# Mutating a minibinder against a HicB-like antitoxin

The target is a bacterial protein annotated as containing a HicB-like antitoxin domain of a toxin-antitoxin system.

Target sequence: MIYPFMTLEDDTEITHSEMLANGEVKVYVETPDEKDCFHSMVCYLPAYRVEDVKGYSEEEVAKHVDFIRKAANLILEFSQEGGFNNATAV

Starting binder sequence: GPKREEFVAKVDDEHTLRIVRVGKILEIVITSPEDRMIITVRDGTAQVRGGEAIADFLAKYTDLMRDLLHYVENFLAQ

Predicted complex (target, then binder):
């Protein structure tokens, strides 16, 4: 499942998975491109391992990882609870 | 008709929290001199928008943010 977390001012969308069986959480970062494409990357928590970088420069990746580090506790907590928008019936 | 309810609090010297409710619409704004974060609930959906500098606030005030997001979840559930 993919759950919303935050949209940044440049329309960068940050979303995350549930906590996986191995204890990791996938954090997805996507930014719309002018040509109807998306820049994207995946960052695994808690290791902060980055994979599948498409379009982003190294500087942009580092900036997104820095944001994720500061938000990591919230993201991990909500990944265990089933995400932000899926708690409607509890 | 639905009443407008508003709560305002100063979080620290640089950050103010505002919560506004009208019926099934909810808006939470955290404002600083350089940035803001807005959580909106409308039509059964929630969106969170913020500038990049809001990450420092998220890191410093994780407990407050947890409480605010749980409040939003409860609001969505009604």

Every structure here, and every verdict on whether a mutation strengthens, weakens or preserves binding, is computed rather than measured.

## G50Y

Binder Gly50, in strand 5, makes backbone hydrogen bonds with target Thr7 and Glu9. Is G50Y expected to increase affinity over the starting design, our first reference?

No; a large decrease is expected. The candidate has no reliable bound structure, so the cause is uncertain, but a bulky ring may not fit where the two backbones meet.

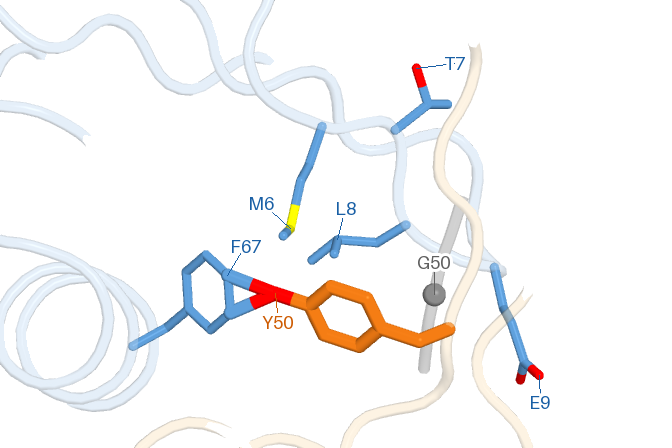
G50Y near target Met6, Thr7, Leu8, Glu9 and Phe67, with the old residue gray, the new one orange and the target's residues blue. In every panel, a dashed line is a polar contact in that particular model; a bond that most other predictions lack is treated as absent in the text.

## R66E

In binder helix 2, Arg66 rests against target Glu77 and forms a salt bridge with it. How does R66E fare against the reference?

It is predicted to fare far worse, with no dependable placement on the target. Reversing the charge probably turns attraction into repulsion.

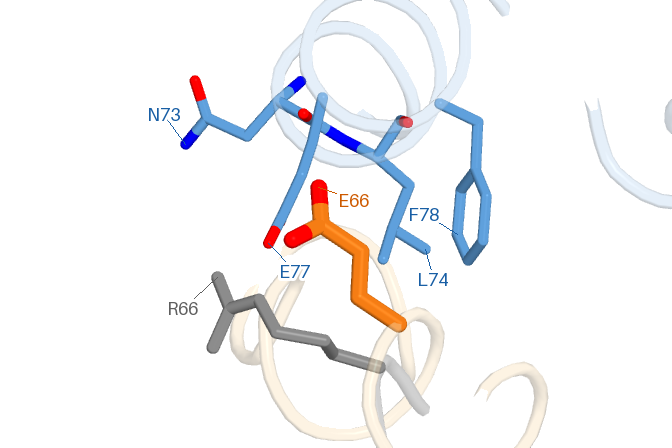
R66E laid onto the earlier design's pose, beside target Leu74, Glu77 and Phe78.

## A55G

Ala55, in binder helix 1, sits against target Phe67 and Lys70. Is A55G an upgrade?

Yes, a predicted upgrade, and it becomes the reference. Gly55 only grazes those residues, while binder Glu52 gains contact with target Leu8 and binder Arg66 loses its packing against target Glu77. Removing the methyl group may let the helix settle differently, though the contacts offer no clear explanation.

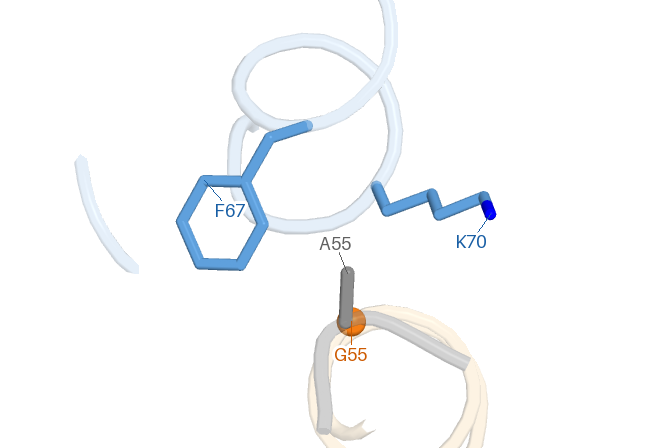
A55G beside target Phe67 and Lys70.

## D56S

Next along binder helix 1, Asp56 forms a salt bridge with target Lys70. Should we expect D56S to raise affinity?

No; a decrease is expected. The short, neutral serine hardly reaches the lysine, so the lost charge pair is the likely cost.

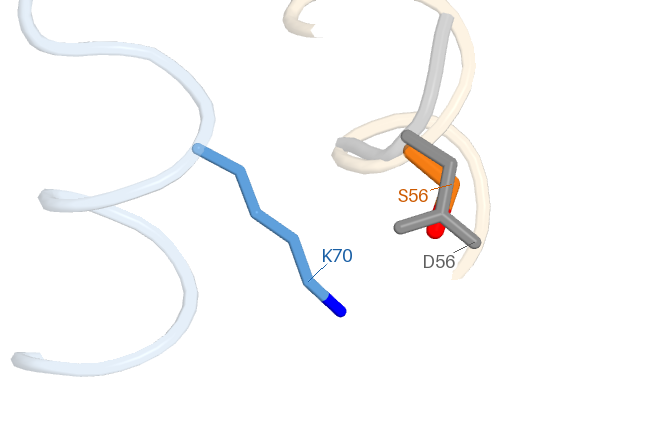
D56S beside target Lys70.

## H70L

Binder His70, in helix 2, leans on target Phe78 and hydrogen-bonds to target Glu81. How does H70L compare with the reference?

The two are predicted to fare about equally, and the histidine stays. Leucine makes no consistent contact with the target, which suggests that the histidine's contacts are dispensable.

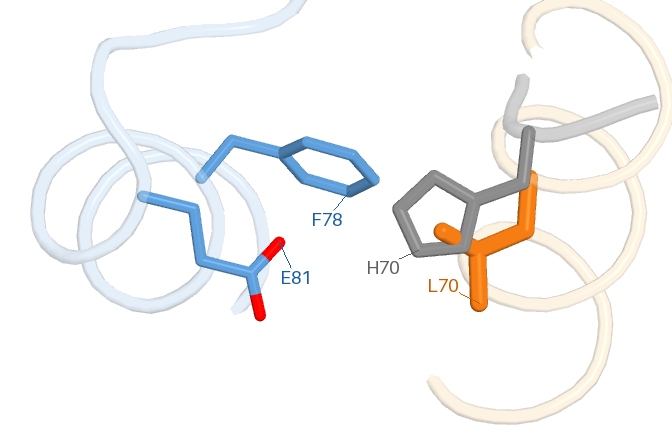
H70L beside target Phe78 and Glu81.

## L69E

Leu69, in binder helix 2, nestles against target Phe78 and Phe84. Is L69E an upgrade?

No, it is a steep predicted downgrade, and no convincing complex emerges. Burying a charged group against two aromatic rings would strip it of water with little in return, a plausible reason for the drop.

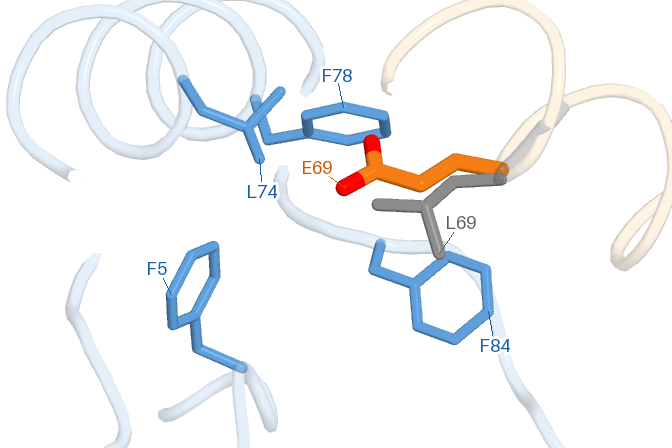
L69E laid onto the earlier design's pose, among target Phe5, Leu74, Phe78 and Phe84.

## A46L

In the reference, Ala46 of binder strand 5 makes a backbone hydrogen bond to target Asn86. Is A46L expected to increase affinity?

No; essentially no change is expected, so alanine remains. Leucine lies against target Phe84 and the hydrogen bond disappears, perhaps an even trade.

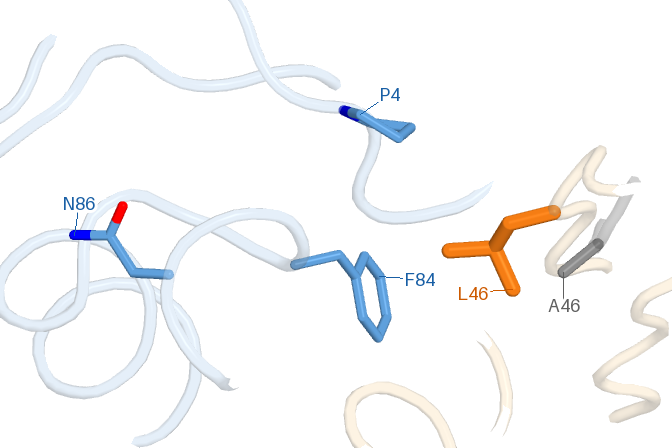
A46L near target Pro4, Phe84 and Asn86.

## R49M

Arg49, in binder strand 5, touches target Thr7, hydrogen-bonds to the backbone of target Leu8 and forms a salt bridge with target Asp11. How does the R49M candidate fare?

Far worse, by prediction. Methionine merely brushes target Met6 and Thr7, and binder His70 loses its contacts with target Phe78 and Glu81. Methionine is long and flexible, but it lacks the charged, hydrogen-bonding tip that probably anchors arginine here.

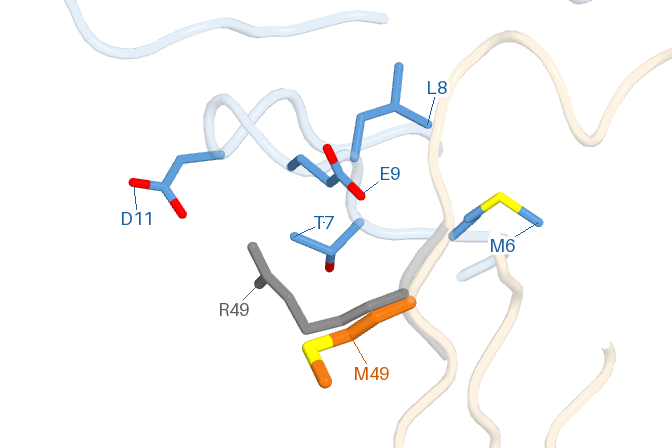
R49M near target Met6, Thr7, Leu8 and Asp11.

## R66G

Binder Arg66 still pairs with target Glu77 in the reference. Is R66G, which removes the side chain, an upgrade?

No, it is a large computed downgrade, without a trustworthy bound structure. Glutamate and glycine both give up the salt bridge, which points to that pairing as important. Glycine may also loosen helix 2.

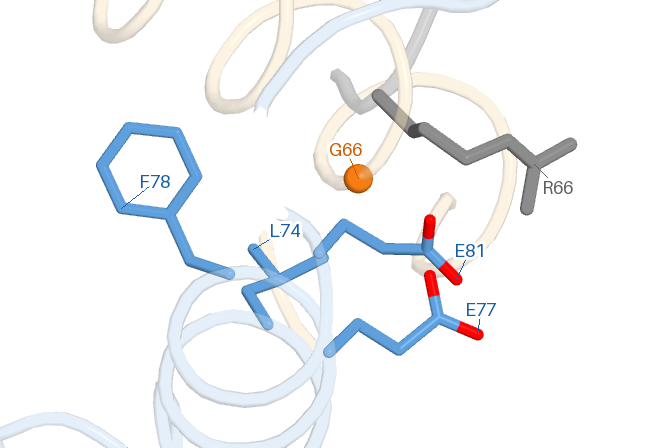
R66G near target Leu74, Glu77, Phe78 and Glu81.

## E73R

Glu73, in binder helix 2, lies against target Phe84. Is E73R expected to strengthen binding?

Yes, a large increase is expected, and A55G/E73R becomes the reference. Arginine hydrogen-bonds to the backbone of target Glu81 and Gly83, while binder Ala46 gains a backbone hydrogen bond to target Asn85.

The target's helix gives way to a loop here, and helix ends typically leave carbonyl oxygens exposed. Arginine can donate hydrogen bonds to them and a charged glutamate cannot, which likely explains the gain.

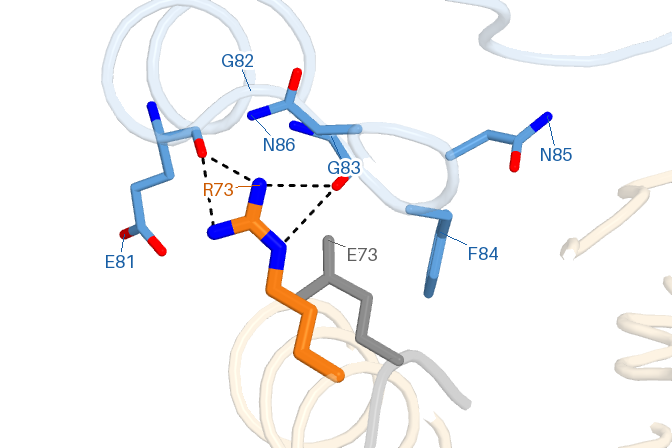
E73R beside the target stretch from Glu81 to Asn86.

## L58V

Leu58, in binder helix 1, presses against target Met6 and Phe67. How does L58V fare against the new reference?

About equally in the prediction, so leucine is kept. Valine contacts target Ala71 instead, suggesting that this nonpolar patch accepts more than one shape.

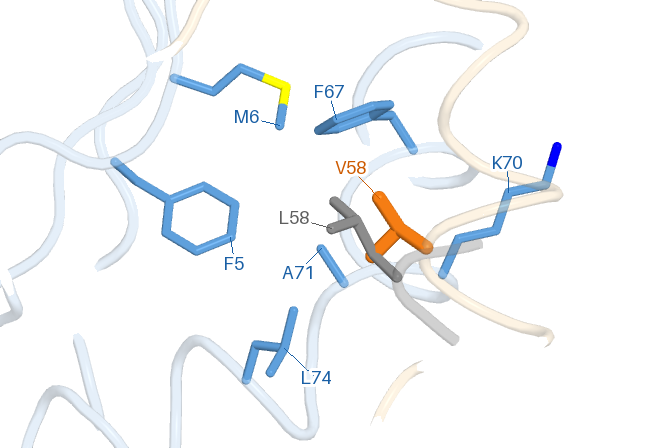
L58V among target Met6, Phe67, Ala71 and Leu74.

## H70E

In this reference, binder His70 hydrogen-bonds to target Glu81. Is H70E an upgrade?

No, a predicted downgrade. The new glutamate touches target Phe78 but brings a negative charge close to target Glu81. Since leucine is tolerated here, repulsion is a likelier cause than the missing hydrogen bond.

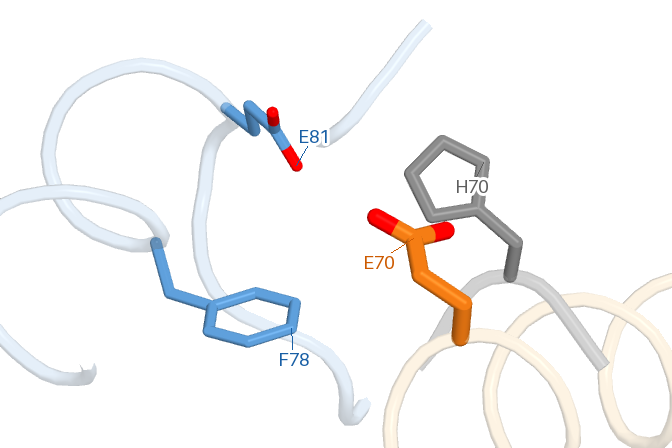
H70E beside target Phe78 and Glu81.

## L58K

This mutation puts lysine where binder Leu58 meets target Met6 and Phe67. Is L58K expected to increase affinity?

No; a sharp decrease is expected, and the binder cannot be placed with confidence. Taken with valine's result, this suggests that the patch tolerates a smaller side chain much better than a charged one.

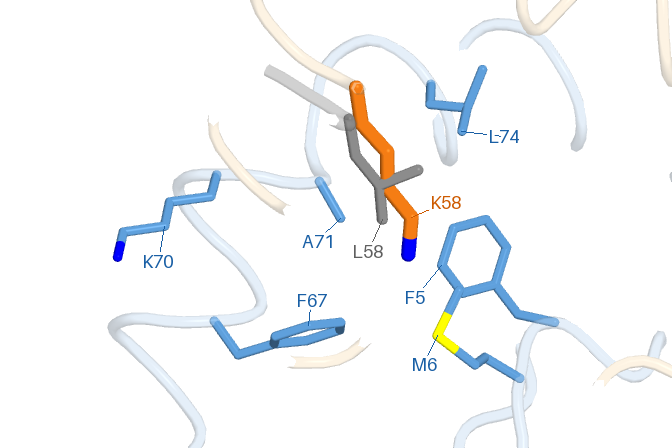
L58K laid onto the earlier design's pose, among target Met6, Phe67, Ala71 and Leu74.

## V48Y

Val48, in binder strand 5, contacts target Met6 and Phe84 and pairs backbone to backbone with target Thr7. How does V48Y compare with the reference?

It is predicted to fare about equally and is not carried forward. The binder shifts, with tyrosine keeping target Met6 and Thr7, losing Phe84 and adding a backbone hydrogen bond to Glu9.

Binder Gln47 gains contacts with target Leu8 and Glu9, and binder Asp35 no longer sits near the like charge of that glutamate. However, binder Ala46 loses its bond to target Asn85, and binder Arg49 its packing against target Thr7. The gains and losses may simply cancel.

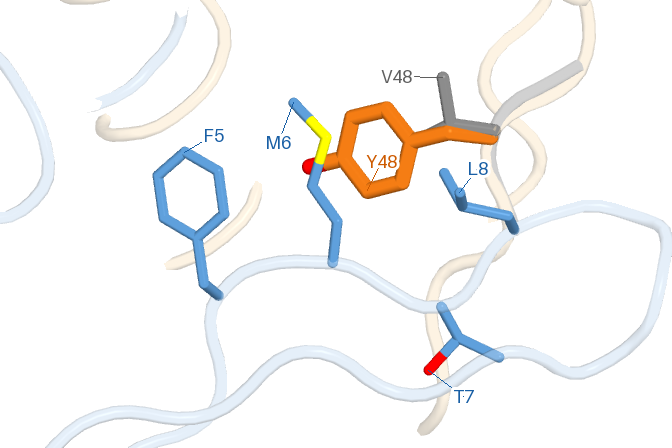
V48Y near target Phe5, Met6, Thr7 and Leu8, with the old binder laid onto the new pose.

## E52V

Glu52, in binder helix 1, touches target Leu8 and Lys63, forming a salt bridge with the lysine. Is E52V an upgrade?

Yes, a computed upgrade, and it joins the reference. Valine gives up those contacts and settles against target Phe67. Covering an aromatic ring may be worth more here than a charge pair that has to compete with water.

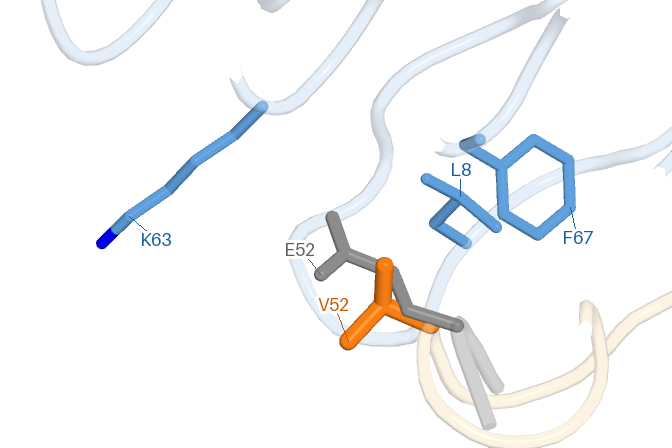
E52V near target Leu8, Lys63 and Phe67.

## G50Y on the E52V/A55G/E73R background

Binder Gly50 still makes its backbone hydrogen bonds with target Thr7 and Glu9. Is G50Y expected to increase affinity in this setting?

No; a large decrease is again expected. Tyrosine keeps the backbone bonds and contacts target Met6, Leu8 and Phe67. Meanwhile, binder Ile54, Leu58 and Met65 lose their contacts with target Met6, Phe5 and Leu74, respectively. The ring seems to act as a wedge, making its own contacts at the expense of the surrounding interface.

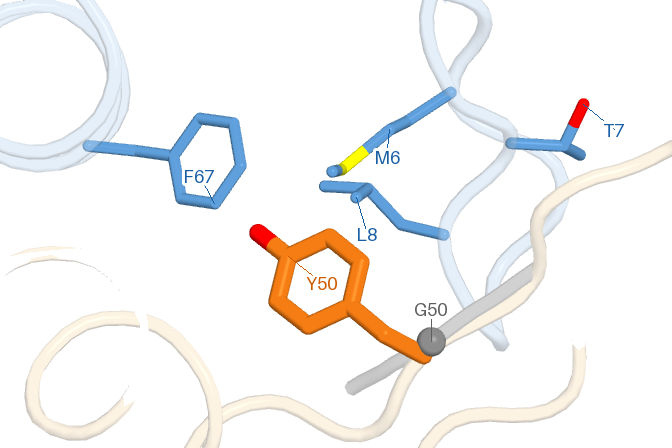
G50Y among target Met6, Thr7, Leu8 and Phe67.

## E52V/A55G/E73R in full

The best design of the series carries E52V/A55G/E73R. It is predicted to bind far better than the starting design, and its interface is modelled with confidence.

Its sequence: GPKREEFVAKVDDEHTLRIVRVGKILEIVITSPEDRMIITVRDGTAQVRGGVAIGDFLAKYTDLMRDLLHYVRNFLAQ

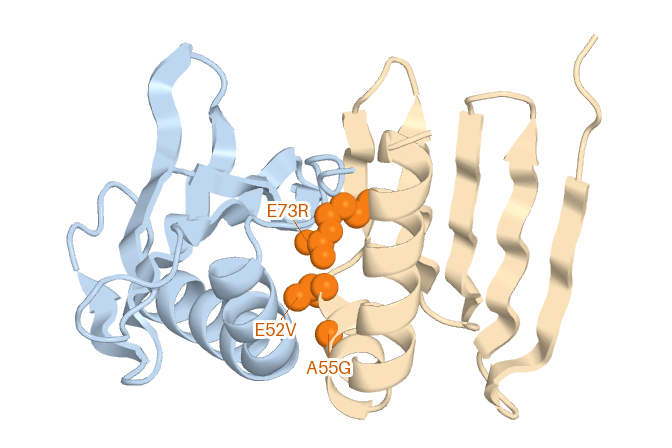
The whole complex, with the target pale blue, the binder pale orange and the E52V/A55G/E73R positions as orange spheres.

## What this target wants from a binder

The predictions favor a binder strand that pairs with the backbone of target Thr7 and Glu9 through binder positions 48 and 50. Position 48 accepts valine or tyrosine, whereas position 50 strongly prefers glycine to tyrosine. Between them, binder Arg49 supplies a positive partner for target Asp11.

They also favor nonpolar side chains against the target's hydrophobic surface. Binder Val52 meets target Phe67, binder Leu58 meets target Phe5, Met6 and Leu74, and binder Leu69 meets target Phe78 and Phe84. Valine also serves at position 58, and glycine is preferred to alanine at position 55.

Around that core, complementary charges are favored: binder Asp56 for target Lys70, and binder Arg66 for target Glu77. Binder Arg73 hydrogen-bonds to the backbone at the end of the target's helix and, in the final model, also forms a salt bridge with target Glu81.

The predictions argue against a bulky ring at binder position 50, charges at 58 or 69, acidic residues at 66, 70 or 73, and giving up the salt bridges at 49, 56 or 66.